A phenylalanine on a helix, with leucines and charged side chains nearby, marks this site on a DUF982 domain-containing protein from Rhizobiaceae. The binder is an antibody Fv.

Target: MRNTSWEKPVHVTFGHLGTEYVKSPFEALALLTDRWPDMRGPEFVRARSACRAALDGRKSPEEARQQFEQAVSEARLYTH

Starting design: VH: QVQLQQSGPRLVRPSQTLSLTCAISGDTSGLKFAIWSWIRQSPSRGLEWLGRTNFLSPPTNKYAVSVESRITVNPDTSRNQFTLQLNSVTPEDTALYYCARRLIGGYSDTGFDYWGQGTLVTVSS VL: QSALTQPASVSGSPGQSITISCTGTSSDIGAGSYVHWYQQHPDKAPKVLLYENSKRASGVSSRFSGSKSGNTASLTISGLQAEDQADYHCQSGAGGFVTVFGGGTKLTVL

In silico complex, binder last:
């Protein structure tokens, strides 16, 4: 099963506490599972689904990356 | 539905390499979303996560800072198993070693849901 | 990176409620990481009890509840029973996609 990295990592920032550089659908899925805020909206659900689909080869890694960025934005896990 | 069976030597001399194997059997339908970890337990430090792998190609490994200079975790997808190598052991590495599974991104993420039986490894001259 | 802090032991009598704390740092619990709880009876591997701060694993009694606030998570056992005598461990993720455990709490039922 392929573990395809994104060319550009997604930056996920937890307030002033630090930034994670998420490099693949697998890492994104791990972060969505382990460190996501309790308030989980529709973009969280779509990102989890898209990252799983990318690991299955049903969606491109770039589609999953874009959806994960939307979940990061929804959760406000970015620097302004 | 998943069983993790551990094997490996129970006595290791200081400065040698501790090597353990975890064999996976049963329902493997979730393997693409699994993280396979080594965790050890001692009276003085409790449970200590050592590192993890996955069965992707290439695998994504992560290690605890405390052991990162000495540890290697190797997946073997053809045998449905993964190994621990811990180099340059000292008596402080004496512990009960577990392998464990965690699924990520699933609808039933319950943490480490399957554990091996445990292997007590003694590091002594 | 950082170990989570738990009391070494807690005791209670049957029927009472007890609470076990798990305190982390701004890099794990305080950064929003989920806390999971494990119950471990003697000579057994740990078994997941609560996950994602407060959700009960399948088959776990509603006597077990969990919460998280700031850097601290709590496991509460109400209606304490003899079979609850066990070790309890908390676990969280930390920066760099690593996992940390608490030191464990031995619960004695008197």

All structures and outcomes here are computed, not measured, with each effect judged by comparing predicted interfaces. Binder residues are marked VH or VL, unmarked residues belong to the target, and numbering is sequential along each chain. Each mutant is built on and compared with the best design so far, and only improvements are carried forward.

## Mutant 1

Problem: What does VH L31S+Y107D, in CDR-H1 and CDR-H3, do to the starting design?

Solution: It is predicted to stabilize the complex and is kept. VH Tyr107 lay against Arg52 and hydrogen bonded to it. The aspartate instead forms a salt bridge with Arg48, which also gains a hydrogen bond to the VH Gly106 backbone. VH Ser31 gives up only a glancing contact with Met1. An acid plausibly suits this arginine-bearing helix, though neither mutation is tested alone.

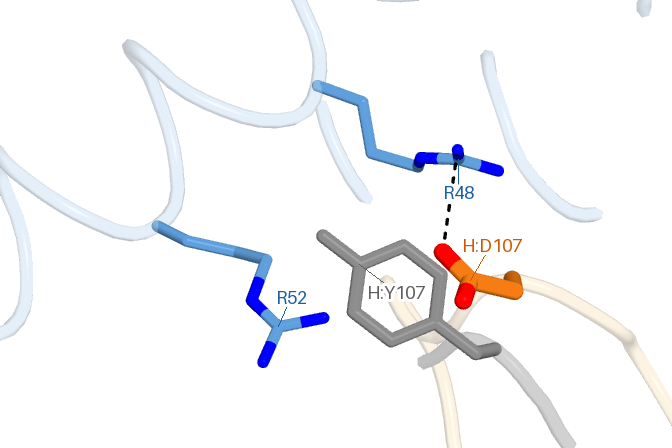
VH Y107D is shown with Arg48 and Arg52, the old side chain gray, the new one orange and target residues blue. These views use one predicted model apiece and draw its polar contacts as dashes; a bond that most other predictions lack is treated as absent in the text.

## Mutant 2

Problem: How does VH P58L + VL Y34Q, in CDR-H2 and CDR-L1, fare?

Solution: The modelled interface deteriorates. VL Tyr34 rested on Arg40 and hydrogen bonded to it and to the Asp34 backbone, whereas glutamine only brushes this region. VH Leu58 keeps the backbone hydrogen bond to Asn3 but not proline's packing, and VH Ser57 loses its bond to Asn3. Either site could be responsible.

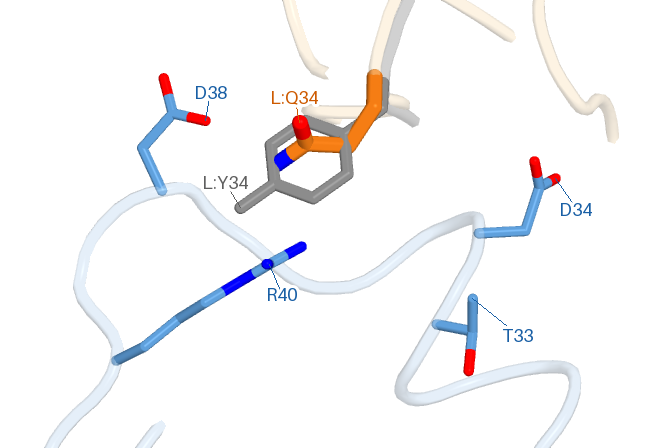
VL Y34Q is shown with Thr33, Asp34, Asp38 and Arg40.

## Mutant 3

Problem: What follows from VH T60N+R102K, in CDR-H2 and CDR-H3?

Solution: The mutant is predicted to bind more tightly and becomes the best design so far. VH Thr60 hydrogen bonded to Asn3, while asparagine meets Phe26 and hydrogen bonds to Glu27. Framework residue VH Lys62 gains a salt bridge with Glu27, and VH Lys102 preserves arginine's bridge with Asp34. Fuller engagement of the helix may explain the gain.

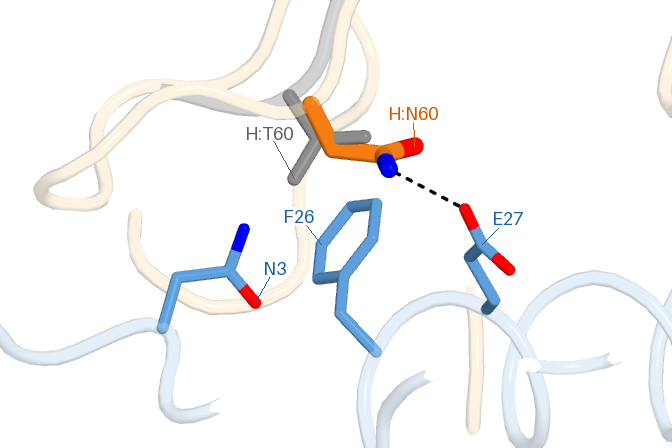
VH T60N is shown with Asn3, Phe26 and Glu27.

## Mutant 4

Problem: Does VH F33W+D109L, in CDR-H1 and CDR-H3, help or hurt?

Solution: Predicted binding is about the same. Tryptophan keeps the contacts of VH Phe33 with Leu29 and Arg52 but loses Leu55. VH Leu109 removes a negative charge near Asp34, along with the packing against Thr33. Relief from repulsion may offset the lost contacts.

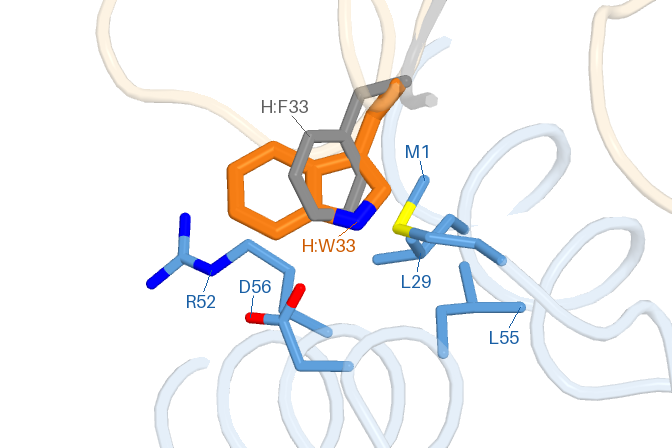
VH F33W is shown with Met1, Leu29, Arg52, Leu55 and Asp56.

## Mutant 5

Problem: What about VH D109M + VL G93Q, in CDR-H3 and CDR-L3?

Solution: The modelled interface improves, and both mutations are carried forward. VL Gln93 reaches Asp34 and Arg35, where glycine made no lasting contact, and VL Phe97 gains Ala30. VH Met109 removes the acid near Asp34 and lets go of Thr33. Leucine did likewise in mutant 4 without a net gain, so the new VL packing may contribute, although it is not isolated.

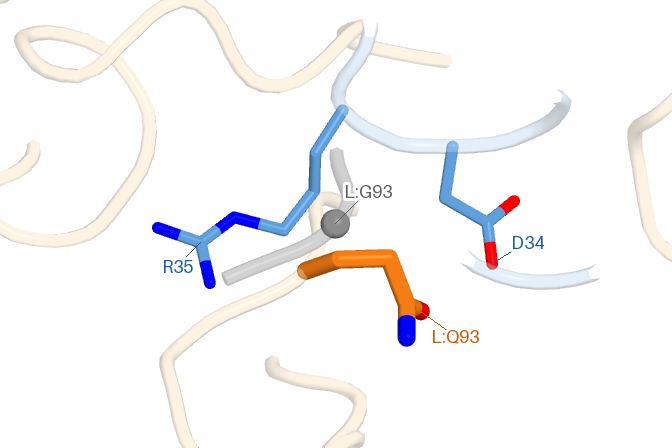
VL G93Q is shown with Asp34 and Arg35.

## Mutant 6

Problem: How do the polar rings of VH L56Y + VL F97H fare in CDR-H2 and CDR-L3?

Solution: They are computed to be strongly unfavorable. VL Phe97 covered Glu27, Ala30 and Leu31, while histidine merely grazes Glu20. VH Tyr56 keeps leucine's contacts with Phe26 and Leu55 but loses Met1 and Asn3, and the backbone bond between VH Ser57 and Met1 disappears. Both positions may prefer nonpolar side chains.

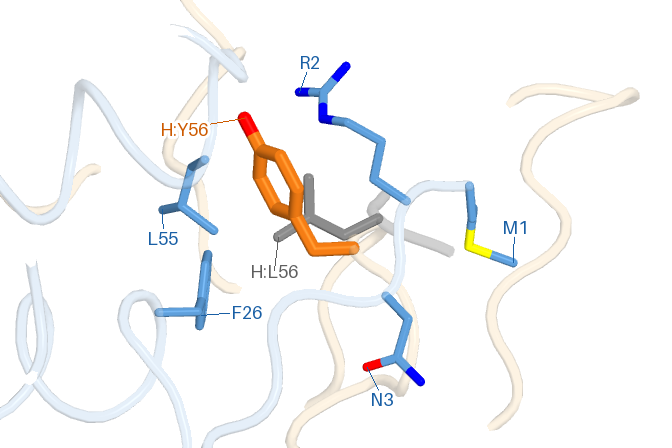
VH L56Y is shown with Met1, Arg2, Asn3, Phe26 and Leu55.

## Mutant 7

Problem: What happens when VH K32G + VL A31G puts glycine into CDR-H1 and CDR-L1?

Solution: The pair is computed to be neutral. VH Lys32 takes with it a salt bridge to Asp56 and a contact with Met1. Meanwhile Arg35 gains a hydrogen bond to the VL Gly31 backbone and packing from VL Ser33, which may compensate.

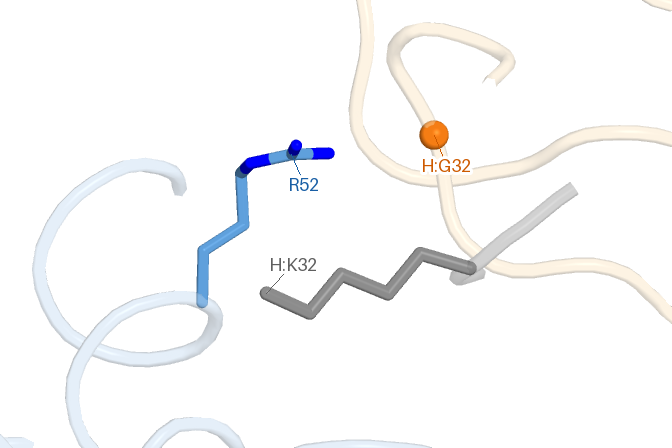
VH K32G is shown with Arg52, the old binder overlaid on the new pose.

## Mutant 8

Problem: What is the effect of VH N60Y + VL S33D, in CDR-H2 and CDR-L1?

Solution: This is a much poorer predicted binder. VH Tyr60 still meets Phe26 and hydrogen bonds to Glu27, and VL Asp33 turns serine's hydrogen bond with Arg35 into a salt bridge. However, VH Lys62 loses its bridge to Glu27 and VL Phe97 loses Ala30. The bulky tyrosine may disturb its neighbors, but the contacts do not fully explain so large a drop.

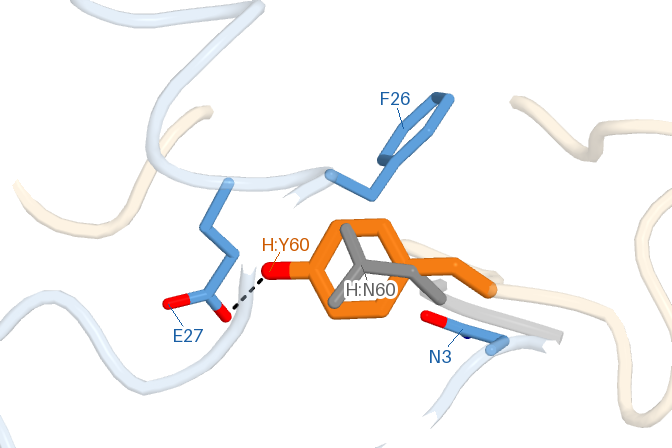
VH N60Y is shown with Asn3, Phe26 and Glu27.

## Mutant 9

Problem: How does the complex respond to VL G95N+F97K, both in CDR-L3?

Solution: It is predicted to be greatly destabilized. VL position 95 stays peripheral. VL Lys97 abandons the ring's packing against Glu27, Ala30 and Leu31 and forms no salt bridge with the nearby acids, while VH Lys62 loses its own. As in mutant 6, the missing hydrophobic ring is a likely cause.

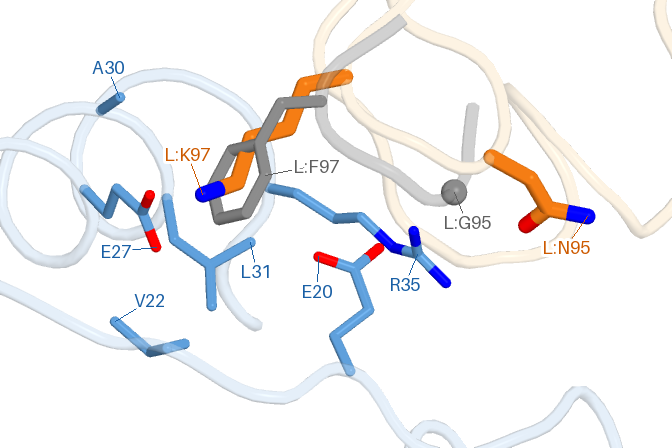
VL G95N+F97K is shown with Glu20, Val22, Glu27, Ala30, Leu31 and Arg35.

## Mutant 10

Problem: What does VH F55L+S57T do in CDR-H2?

Solution: The modelled interface is no better or worse. Neither side chain at VH position 55 holds the target. VH Thr57 keeps serine's backbone hydrogen bond with Asn3 but not that with Met1, and VH Pro58 settles against Asn3. Backbone pairing probably depends little on such similar side chains.

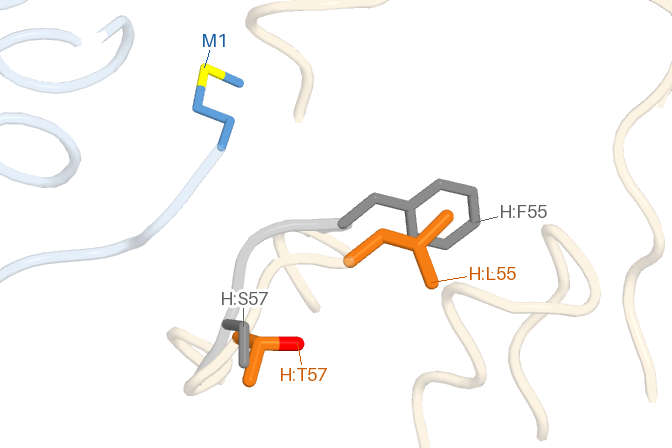
VH F55L+S57T is shown with Met1.

## Mutant 11

Problem: How does VH N54L+I104V, in CDR-H2 and CDR-H3, compare?

Solution: Predicted binding holds level. VH Leu54 lies against Phe26 as asparagine did, though VH Asn60 loses that ring. The shorter VH Val104 retains Phe26 and Thr33 but no longer reaches Leu29 or Ala30. This patch seems to tolerate modest changes in nonpolar packing.

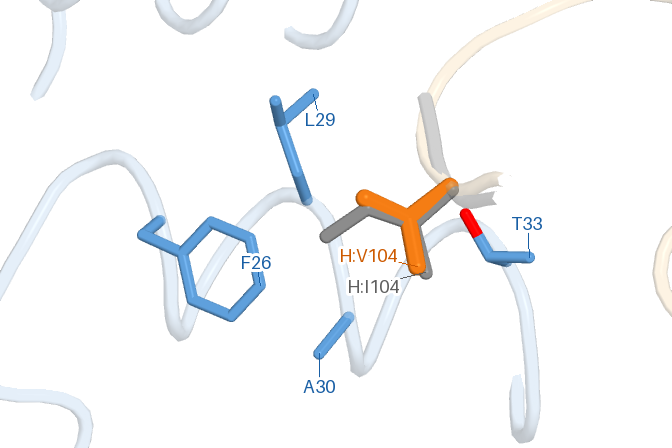
VH I104V is shown with Phe26, Leu29, Ala30 and Thr33.

## Mutant 12

Problem: What comes of VH D107F + VL Q93S, in CDR-H3 and CDR-L3?

Solution: The computed effect is negligible. VH Phe107 trades the Arg48 salt bridge for packing against Arg52, and VL Ser93 keeps Asp34 but loses Arg35. Hydrogen bonds from VH Gly106 to Arg48 and VL Ser33 to Arg35 also go. Neither VH Asp107 nor VL Gln93 appears essential, despite arriving in improved designs.

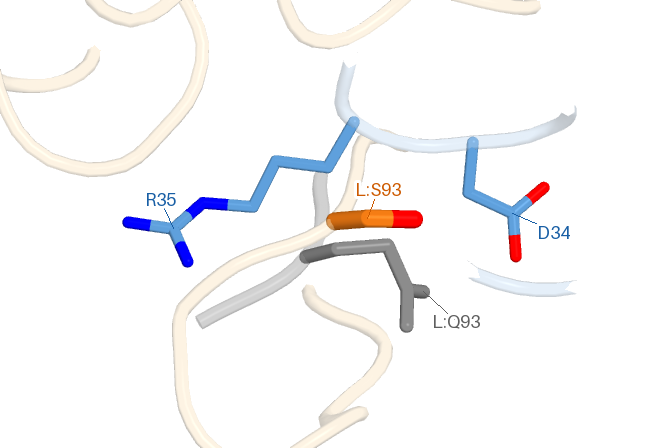
VL Q93S is shown with Asp34 and Arg35.

## Mutant 13

Problem: Where does VH F55W + VL S26A, in CDR-H2 and CDR-L1, lead?

Solution: It gives a comparable predicted binder. VH Trp55 just reaches Met1, and VL Ala26 drops serine's faint contact with Leu17. Elsewhere, VL Tyr34 gains a hydrogen bond to Asp38 as VH Gly106 loses one to Arg48. Both mutated positions seem peripheral.

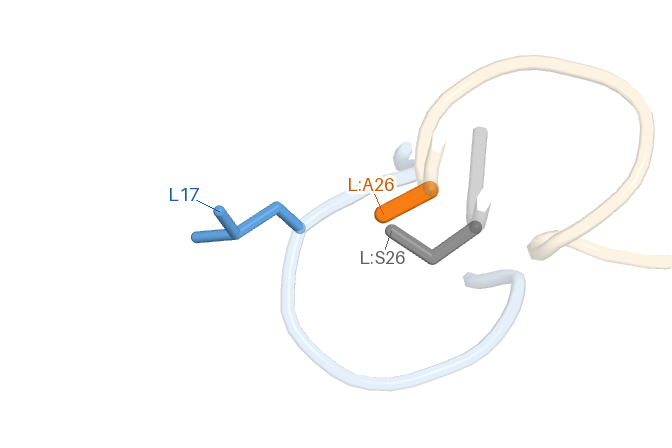
VL S26A is shown with Leu17.

## Mutant 14

Problem: Does VH L103I + VL S33G, in CDR-H3 and CDR-L1, shift the balance?

Solution: Predicted stability is essentially unchanged. Either side chain at VH position 103 only skims Thr33. VL Gly33 gives up serine's hydrogen bond to Arg35, suggesting, with mutant 12, that this bond is dispensable.

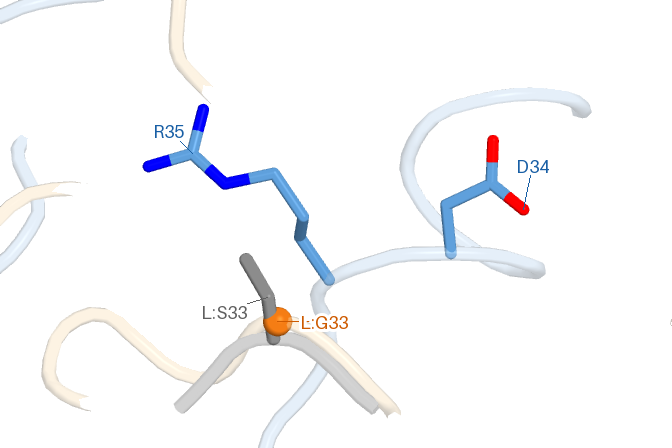
VL S33G is shown with Asp34 and Arg35.

## Mutant 15

Problem: What happens when VH K102G + VL A31G puts glycine into CDR-H3 and CDR-L1?

Solution: The mutant is predicted to bind far more weakly. The salt bridge from VH Lys102 to Asp34 vanishes, and other VH contacts with Met1 and Arg48 are lost. VL Ala31 only brushed Phe14 and Arg35, and glycine there was tolerated in mutant 7. Suspicion therefore falls on VH Gly102, which removes a charge and may loosen the loop.

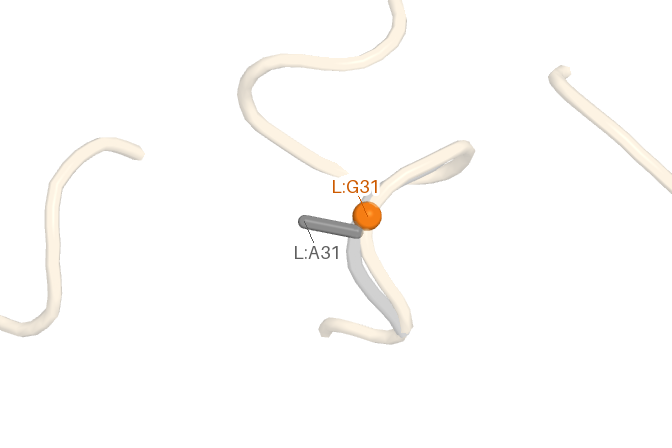
VL A31G is shown with the old binder overlaid on the new pose and no target residue near enough to draw.

## Mutant 16

Problem: How does VH L56P+I104K, in CDR-H2 and CDR-H3, fare?

Solution: The modelled interface deteriorates sharply. The binder cannot be placed reliably, so its new contacts are unknown. VH Leu56 and VH Ile104 both lay against Phe26 and its hydrophobic neighbors. Proline may distort its loop, and lysine would bring charge to a nonpolar patch, but their effects cannot be separated.

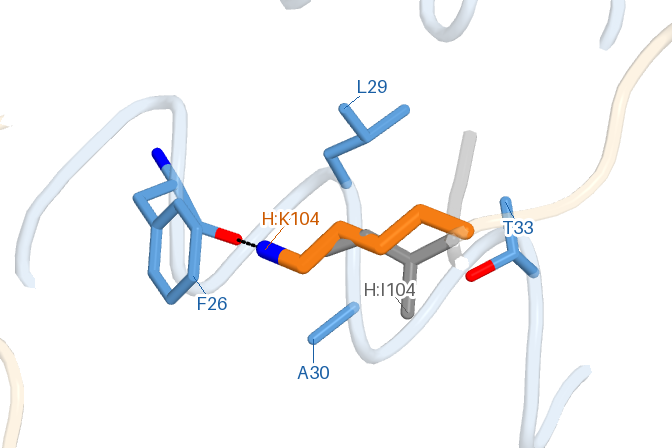
VH I104K is shown with Phe26, Leu29, Ala30 and Thr33.

## Mutant 17

Problem: What results from VH G105W + VL F97K, in CDR-H3 and CDR-L3?

Solution: The pair is computed to be highly unfavorable. VH Trp105 leans on Arg52 but loses glycine's backbone hydrogen bonds to Thr33 and Arg52, while VH Ile104 swaps packing for a backbone bond at Thr33. VL Lys97 makes no lasting contact, and the bridge from VH Lys62 to Glu27 breaks again. Since mutant 9 shares this lysine, the tryptophan's own cost is uncertain.

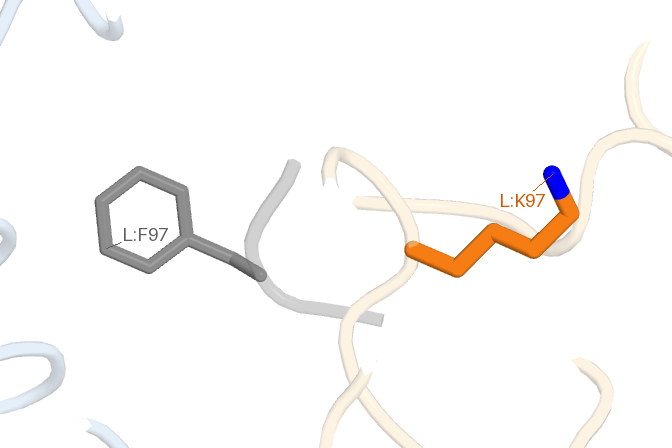
VL F97K is shown with the old binder overlaid on the new pose and no target residue near enough to draw.

## What the predictions favor

The best design overall is mutant 5, a far better predicted binder than the start, with a confidently modelled interface. It carries VH L31S+T60N+R102K+Y107D+D109M and VL G93Q.

Final design: VH: QVQLQQSGPRLVRPSQTLSLTCAISGDTSGSKFAIWSWIRQSPSRGLEWLGRTNFLSPPNNKYAVSVESRITVNPDTSRNQFTLQLNSVTPEDTALYYCARKLIGGDSMTGFDYWGQGTLVTVSS VL: QSALTQPASVSGSPGQSITISCTGTSSDIGAGSYVHWYQQHPDKAPKVLLYENSKRASGVSSRFSGSKSGNTASLTISGLQAEDQADYHCQSQAGGFVTVFGGGTKLTVL

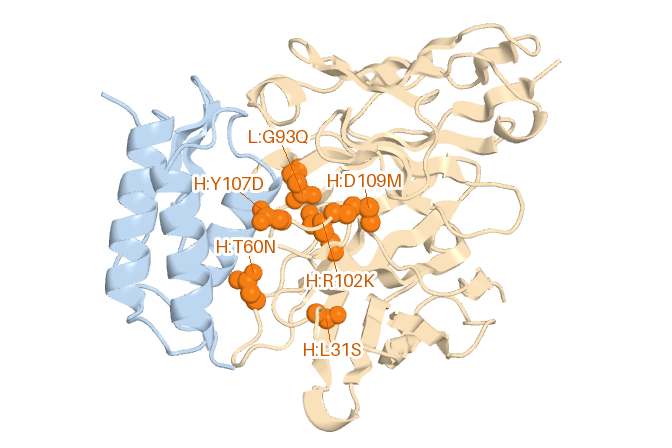
The final complex is shown with the target pale blue, the binder pale orange and side chains that differ from the start as orange spheres.

The predictions favor hydrophobic cover for the helix bearing Phe26, Leu29, Ala30 and Leu31, supplied by aliphatic VH Leu56 and VH Ile104 and aromatic VH Phe33 and VL Phe97. Around it they favor matched polar partners: a positive charge at VH position 102 for Asp34, VH Asn60 and VH Lys62 for Glu27, and VL Tyr34 for Arg40. Small VH Gly105 offers its backbone to Thr33 and Arg52, while VH position 107 accepts either an acid for Arg48 or a ring for Arg52.

Because the mutations come in pairs, advice on single positions is inferred. The predictions argue against polar or charged replacements in the hydrophobic cover, proline at VH position 56, and loss of VL Tyr34 or the charge facing Asp34. They also suggest caution with bulky rings at VH positions 60 and 105 and with an acid at VL position 33.